Side-chain changes in a minibinder against a GNAT family acetyltransferase

A cysteine on a short helix, flanked by aspartates and arginines, marks the modelled binding site on the target, an acetyltransferase (GNAT) family protein from Actinomycetes. The binder is a 75-residue minibinder. Every structure and outcome described here is computed, and none is measured.

Target sequence: MLVRDIVFHLEMTSPGGLRPARPAPRPVRLRESGPGSAAEFGQMICRVGRPHGWPALTWPTDRWRCHLDRPGVRAWIVEVDDREAGLVQLQAQPGGTAEIEFLGLAPEFVGLGLGGHLLTVTTRLAWEMDPVDGTPIHRVWVRTSSHDHANAKANYEARGFRLCHTEERRREFVVL

Starting binder sequence: MRSIYERARNLKRKAAREKGVDLVPAPYEVDEEDADEEFERALAILESGEATPEEVNEFYNFFNAYLSLEARPAR

Backbone model:
Amino acid sequence: MLVRDIVFHLEMTSPGGLRPARPAPRPVRLRESGPGSAAEFGQMICRVGRPHGWPALTWPTDRWRCHLDRPGVRAWIVEVDDREAGLVQLQAQPGGTAEIEFLGLAPEFVGLGLGGHLLTVTTRLAWEMDPVDGTPIHRVWVRTSSHDHANAKANYEARGFRLCHTEERRREFVVL
Amino acid sequence: MRSIYERARNLKRKAAREKGVDLVPAPYEVDEEDADEEFERALAILESGEATPEEVNEFYNFFNAYLSLEARPAR
Repeated sequence: MLVRDIVFHLEMTSPGGLRPARPAPRPVRLRESGPGSAAEFGQMICRVGRPHGWPALTWPTDRWRCHLDRPGVRAWIVEVDDREAGLVQLQAQPGGTAEIEFLGLAPEFVGLGLGGHLLTVTTRLAWEMDPVDGTPIHRVWVRTSSHDHANAKANYEARGFRLCHTEERRREFVVL
Repeated sequence: MRSIYERARNLKRKAAREKGVDLVPAPYEVDEEDADEEFERALAILESGEATPEEVNEFYNFFNAYLSLEARPAR
């Protein structure tokens, strides 16, 4: 289904701009993932992205393997109370930027006070990324869709991200 | 048959080895409207064996950006 999509670009230009959320009410752990676990990562993408019609829902495991094998990529499965609850995927990029490419919680973990903490941890990890071309990281940025959670943009802003660009496009809203 | 993504990755690695190219990450902007045509054209060059070292590295950076495109038809 083709839908109108408003894409917000938000950025943080110094590590001191981070405004940490309250601690999570439950233990949250990030377990590193990568090309060798591409099937697992793709399955979590389906759990996280299905409510939002993410185009990445259609990616076969081989595409996930190649995607996760790109330079500067680090990825994690989020665990809450020892259950797999979500994902984080970052990319350090040439020119000293780090992008939060995928971030989210499976639906049963949304609304439990975890999102702000997860974003705080993710942003710290992004500032700590190794550069891919020798240029130190000076910018962390993210794109979020009008079809993502209604609170997503506000959560980024609460952590110190600032809107820097807005674009409108049409995209496929994927329904599996 | 291997997926197009795995085939492209293998061709890139083979060409880089044969041409002695150190693959260097660099910014690459993909025009979504032309991305599939660019992908097909670049694969044909790699398959021909005639890619220059510069074209191999350009494909590397194109392919990295191409893999992150959100809305693409399956190939």

In the starting model, the binder's first helix and the loop before it meet target Asp62, Arg63, Cys66 and Asp69. Its third helix lies against target Cys66, His67, Arg70 and Pro71, and its tail reaches target Pro55. All changes are in the binder. Each mutant is built on and compared with the baseline, the best design up to that point.

With R9T and S68T, predicted binding is about the same. Binder Arg9, in the first helix, rests against target Cys66, which the shorter threonine hardly reaches. In the third helix, Ser68 only grazes the target, whereas Thr68, with its extra methyl group, sits against target Arg70. The loss and gain may offset each other, or both may be small. Neither change is kept.

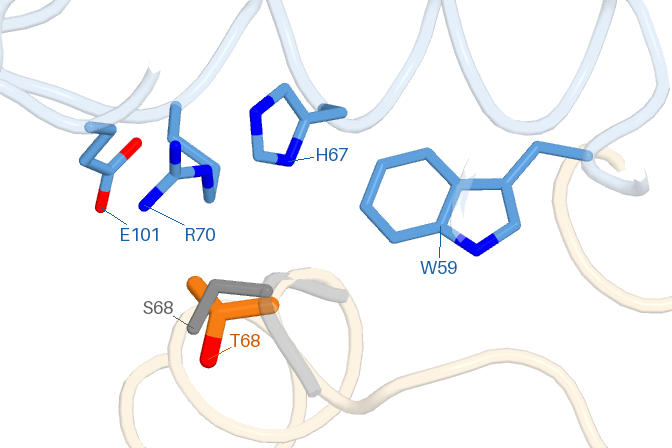
S68T near target Trp59, His67, Arg70 and Glu101, with the old side chain gray, the new one orange and target residues blue. Dashes in these pictures mark polar contacts in a single prediction; the description keeps to bonds found in a majority of the models.

The predicted outcome of S3L for engagement of the target is an improvement. Ser3, in the binder's opening loop, touches target Asp62 and forms a hydrogen bond with it. Leucine keeps the contact but loses that bond, and binder Ile4 and Tyr5 gain backbone hydrogen bonds to the same aspartate. Tyr5 also gives up a hydrogen bond to target Arg63 and settles against target Pro60. Removing the serine hydroxyl may free the aspartate to engage the start of the first helix, where exposed backbone amides suit a carboxylate. S3L enters the baseline.

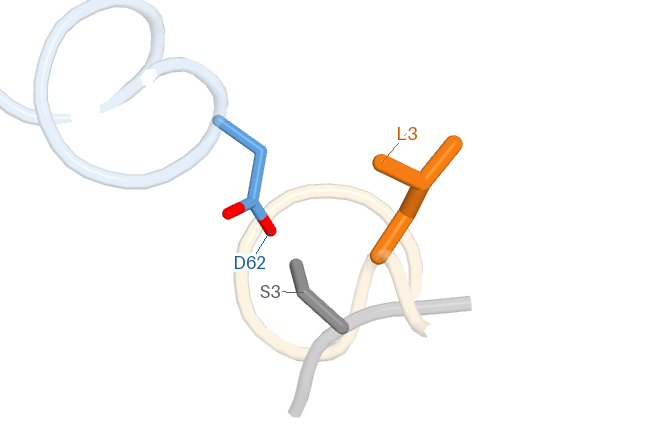
S3L beside target Asp62.

Together, I4H, Y60F and A74V are computed to be unfavorable. In the first helix, His4 lacks the backbone hydrogen bond that Ile4 makes to target Asp62, and its neighbors Leu3 and Tyr5 lose contacts too. In the third helix, Phe60 meets target Pro71 as tyrosine does. In the tail, Ala74 brushes target Trp54 and Asp148, while valine finds no lasting partner. Loosening around target Asp62 is a plausible cause, although no change is isolated. The mutant is dropped.

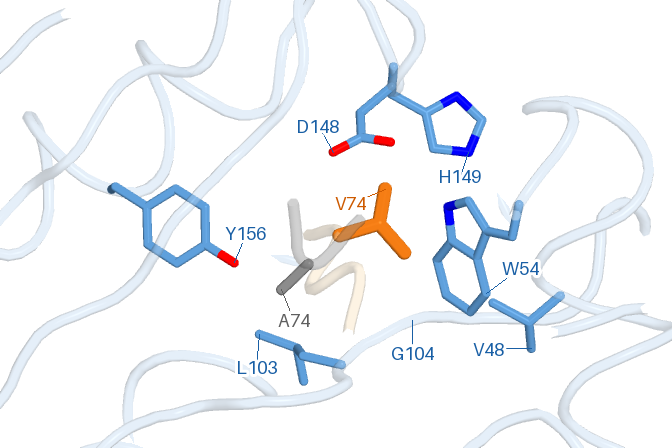
A74V, with the old binder laid onto the new pose, near target Trp54, Asp148 and His149.

The mutant carrying P27K and E70D has higher predicted affinity than the baseline. Both positions lie in binder loops and keep their partners: Lys27 touches target Pro94 as proline does, and Asp70 touches target Pro55 as glutamate does. Lysine allows more backbone freedom and aspartate shortens the acidic side chain, but the contacts do not explain the gain. Both changes are carried forward.

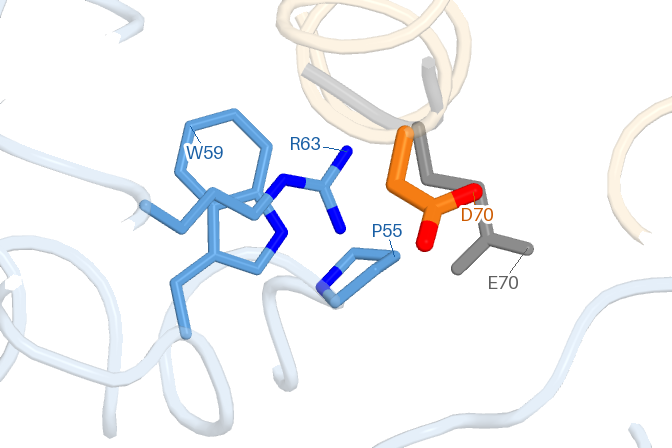
E70D with target Pro55, Trp59 and Arg63.

Consider S68T alone: it is predicted to hurt binding severely. Binder Ser68 lightly touches target Trp59, Arg63, His67, Arg70 and Glu101. Threonine presses on Arg70, and the binder shifts. Binder Glu6 loses its packing against target Asp62, binder Leu67 its packing against target His67, and binder Tyr66 its backbone hydrogen bond to target Arg63. The branched side chain may be awkward to accommodate here, though the neutral result alongside R9T suggests that its cost depends on the surrounding sequence. The baseline stands.

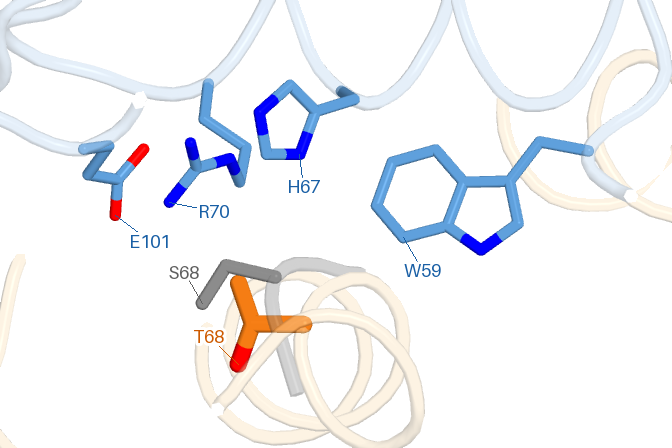
S68T among target Trp59, His67, Arg70 and Glu101.

With Y60W and S68T, modelled binding suffers greatly. Binder Tyr60 lies against target Pro71, and tryptophan puts a larger ring on the same helix that carries the threonine. The mutant cannot be placed reliably on the target, so its new contacts are unknown. It is set aside.

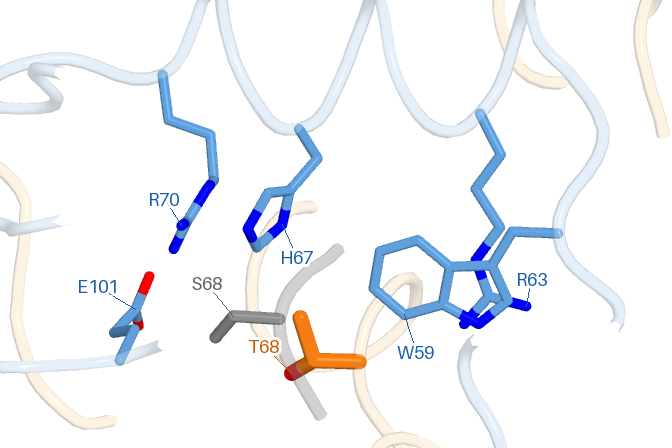
S68T with target Trp59, Arg63, His67, Arg70 and Glu101.

The computed outcome of S68T with A71P is a large loss. In the baseline, Ala71 of the binder's tail nestles against target Trp59 and Phe102. Proline restricts the backbone and removes an amide hydrogen, which could disturb that fit. However, the model gives no dependable arrangement, and S68T is already costly by itself in this baseline. Neither change is retained.

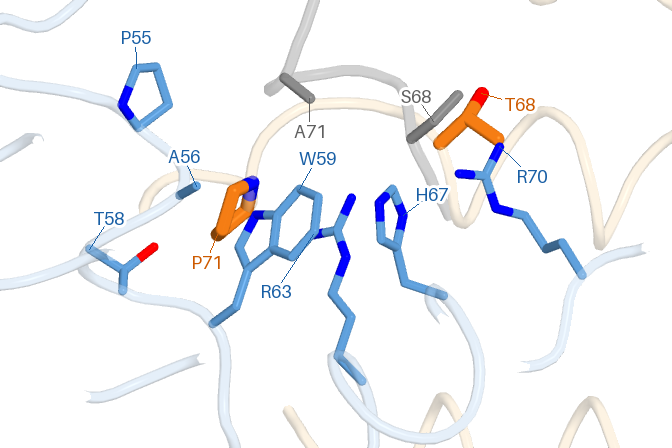
S68T and A71P, laid onto the earlier design's pose, near target Pro55, Trp59, His67 and Arg70.

The pair P25Q and R72P is predicted to be strongly unfavorable. Both are loop positions: binder Pro25 contacts target Pro71, and binder Arg72 lies against target Arg143 despite their like charges. Any relief from that repulsion appears to be outweighed, perhaps because one loop loses a rigid residue while the other gains one. The mutant's position on the target is uncertain, and it is discarded.

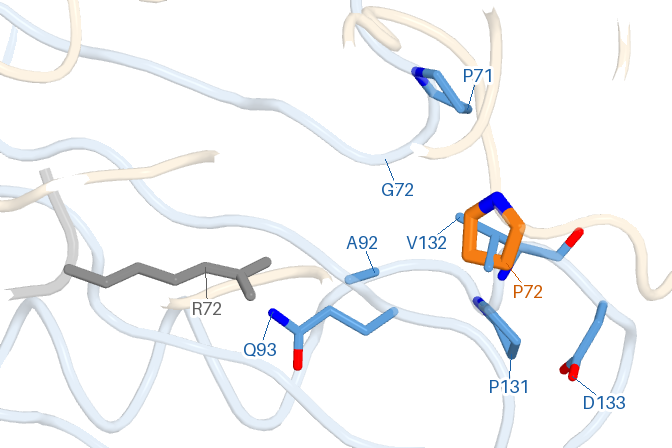
R72P, laid onto the earlier design's pose, with target Pro71, Gln93 and Val132 among the residues drawn.

For Y60W, S68T and A71P combined, expected affinity is far lower than the baseline's. The changes add bulk where the binder meets target Pro71, Arg70 and Trp59, respectively, and no trustworthy complex emerges. Adding the tail proline evidently does not rescue the two helix changes, and the baseline is unchanged.

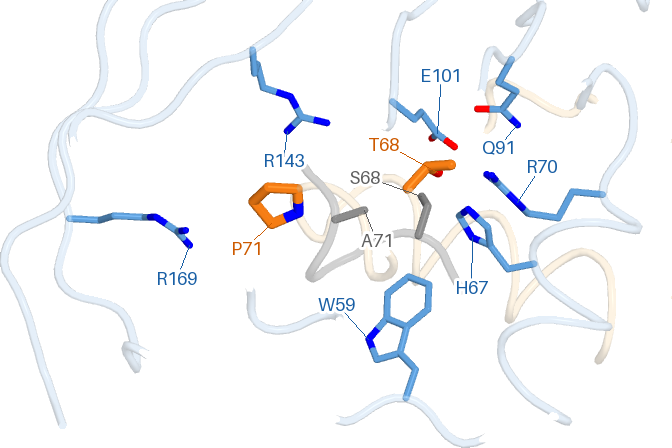
A71P and S68T, laid onto the earlier design's pose, near target Trp59, His67, Arg70 and Glu101.

Next come L3S, P25L and S68T, which together are predicted to hurt binding badly. Binder Leu25 keeps the proline's contact with target Pro71 and extends to Pro94 and Val132, while Thr68 leans on target Arg70. Binder Asp70 gains a salt bridge to target Arg63. Ser3 recovers its hydrogen bond to target Asp62, but binder Tyr5 loses its hold on target Pro60 and Asp62, and binder Glu6 brings a like charge near that aspartate. This fits the idea that serine competes with the helix backbone, although S68T could also account for the loss. None of the three is kept.

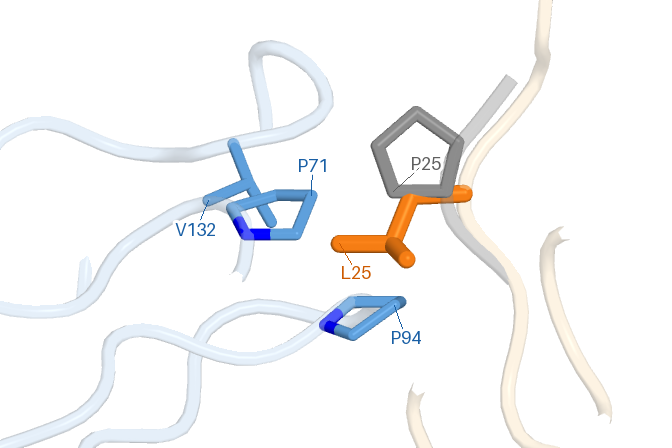
P25L with target Pro71, Pro94 and Val132.

With Y60W alone, predicted binding suffers heavily. The baseline's Tyr60 lies against target Pro71, a common pairing of an aromatic ring with proline, but the tryptophan mutant has no reliable placement. The larger ring seems poorly tolerated in this particular sequence, and the change is not adopted.

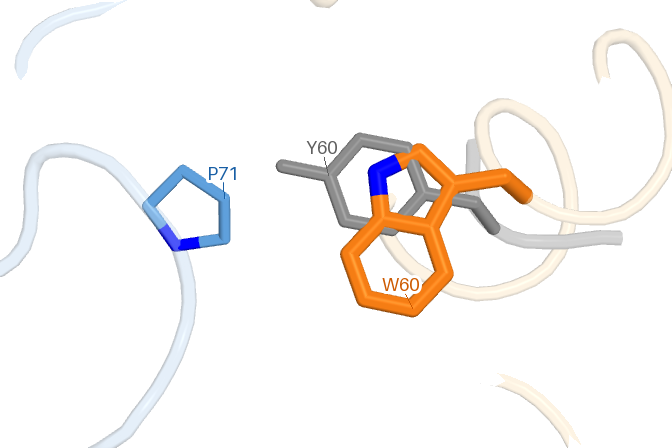
Y60W beside target Pro71.

The modelled outcome of N64D with A74I is a steep loss. Binder Asn64, in the third helix, contacts target Arg70 and Pro71, and binder Ala74 rests on target Trp54 in this baseline. An aspartate near an arginine and a larger hydrophobic group near a tryptophan both look reasonable, yet the model finds no convincing fit. The cause is unresolved, and both changes are dropped.

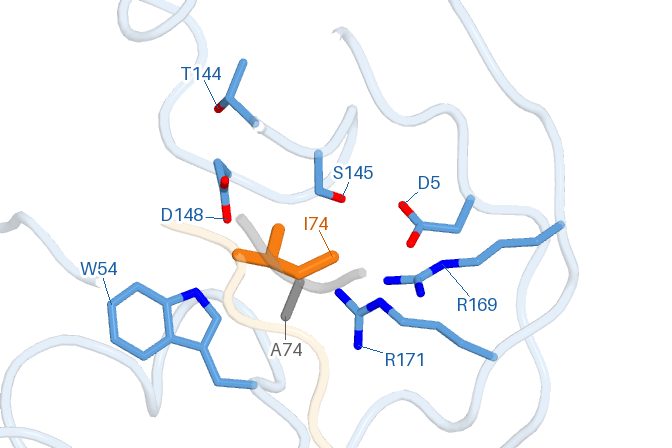
A74I with nearby target residues, including Trp54, Asp148, Arg169 and Arg171.

M1H and N64H together are computed to be highly unfavorable. Neither methionine nor histidine at the binder's first position holds a steady contact. His64 touches target Arg70 and Pro71 just as asparagine does, while binder Lys27 comes away from target Pro94. The bulkier ring may nudge the interface, but so small a difference hardly explains the size of the loss. The baseline stays.

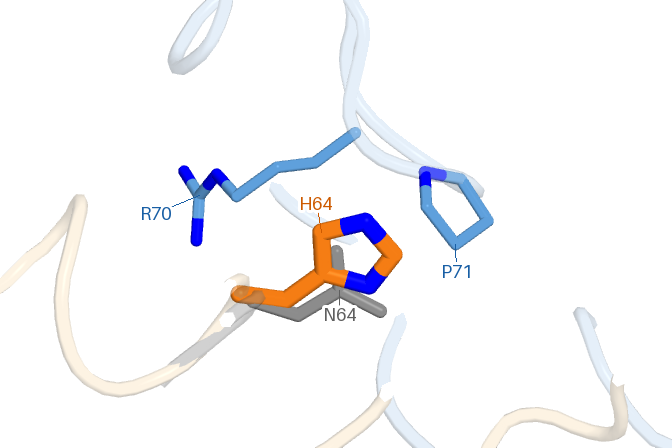
N64H beside target Arg70 and Pro71.

The mutant with Y60F, L67Y and S68G has much lower predicted affinity than the baseline. Binder Leu67 occupies the middle of the site, against target Cys66, His67 and Arg70, with backbone hydrogen bonds to target Arg63 and His67. Tyrosine may be too large there, glycine may weaken the third helix, and phenylalanine removes a hydroxyl near target Pro71. With three changes and no credible pose, these effects cannot be separated. The mutant is rejected.

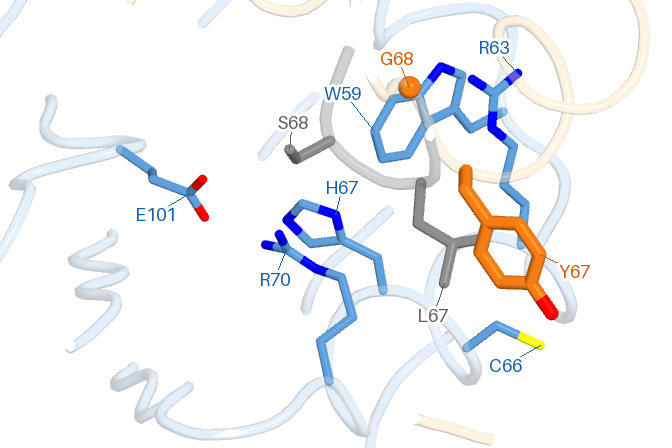
L67Y and S68G with target Trp59, Arg63, Cys66, His67, Arg70 and Glu101.

Consider K12I, Y60W and S68T: together they are predicted to help binding. Binder Trp60 takes over the tyrosine's contact with target Pro71, Thr68 sits against target Arg70, and binder Phe63 newly reaches target Cys66. Binder Asn64 loses its contact with target Pro71, and binder Tyr66 its backbone hydrogen bond to target Arg63. Because Y60W with S68T fares far worse on the same baseline, K12I is what makes the difference. Yet position 12, in the first helix, has no steady target contact as either lysine or isoleucine. One inference is that isoleucine alters the binder's own packing so that the larger side chains fit. All three changes join the baseline.

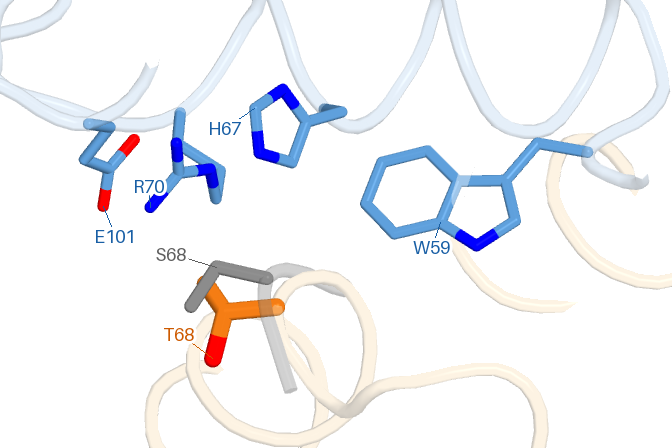
S68T alongside target Trp59, His67, Arg70 and Glu101.

With K27R and L67I, expected binding suffers sharply. Arginine preserves the charge of binder Lys27, which touches target Pro94. Isoleucine preserves the size of binder Leu67, which touches target Cys66 and Arg70, but branches closer to the backbone. That shape might disturb the central contact, although the complex is too uncertain to show it and either change could be responsible. Neither is kept.

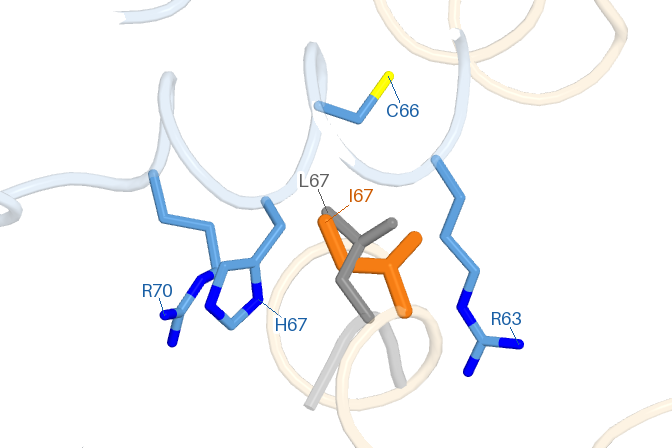
L67I with target Arg63, Cys66, His67 and Arg70.

The best design overall carries S3L, K12I, P27K, Y60W, S68T and E70D. Its predicted binding is far better than that of the starting design, and its interface is modelled with confidence.

Final binder sequence: MRLIYERARNLIRKAAREKGVDLVPAKYEVDEEDADEEFERALAILESGEATPEEVNEFWNFFNAYLTLDARPAR

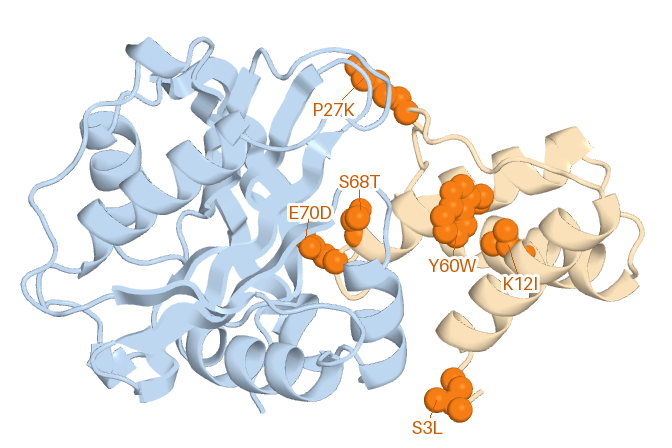
The whole final complex, with the target pale blue, the binder pale orange and the side chains that differ from the start as orange spheres.

The predictions favor a binder that offers target Asp62 the backbone at the start of a helix, through positions 4 to 6, with leucine rather than serine at position 3. Along that helix, binder Tyr5 covers target Pro60, Arg63 and Cys66, and the charges are complementary: binder Glu6 pairs with target Arg65, and binder Arg9 and Arg13 with target Asp69. On the third helix, the favored arrangement sets hydrophobic Phe63 and Leu67 against target Cys66, a small neutral Asn64 against target Arg70, and an aromatic ring at position 60 against target Pro71. Binder Leu67 and Leu69 add backbone hydrogen bonds to target Arg63. In the binder's loops, Pro25 meets target Pro71, while Lys27 and Asp70, favored as a pair, meet target Pro94 and Pro55.

Tryptophan at binder position 60 and threonine at 68 are favored only in combination with isoleucine at 12; without it, tyrosine and serine are the safer choices. The predictions also argue against replacing binder Ile4, Pro25, Asn64 or Leu67, enlarging Ala74, or placing proline at 71 or 72, although each of these cautions comes from mutants with several changes.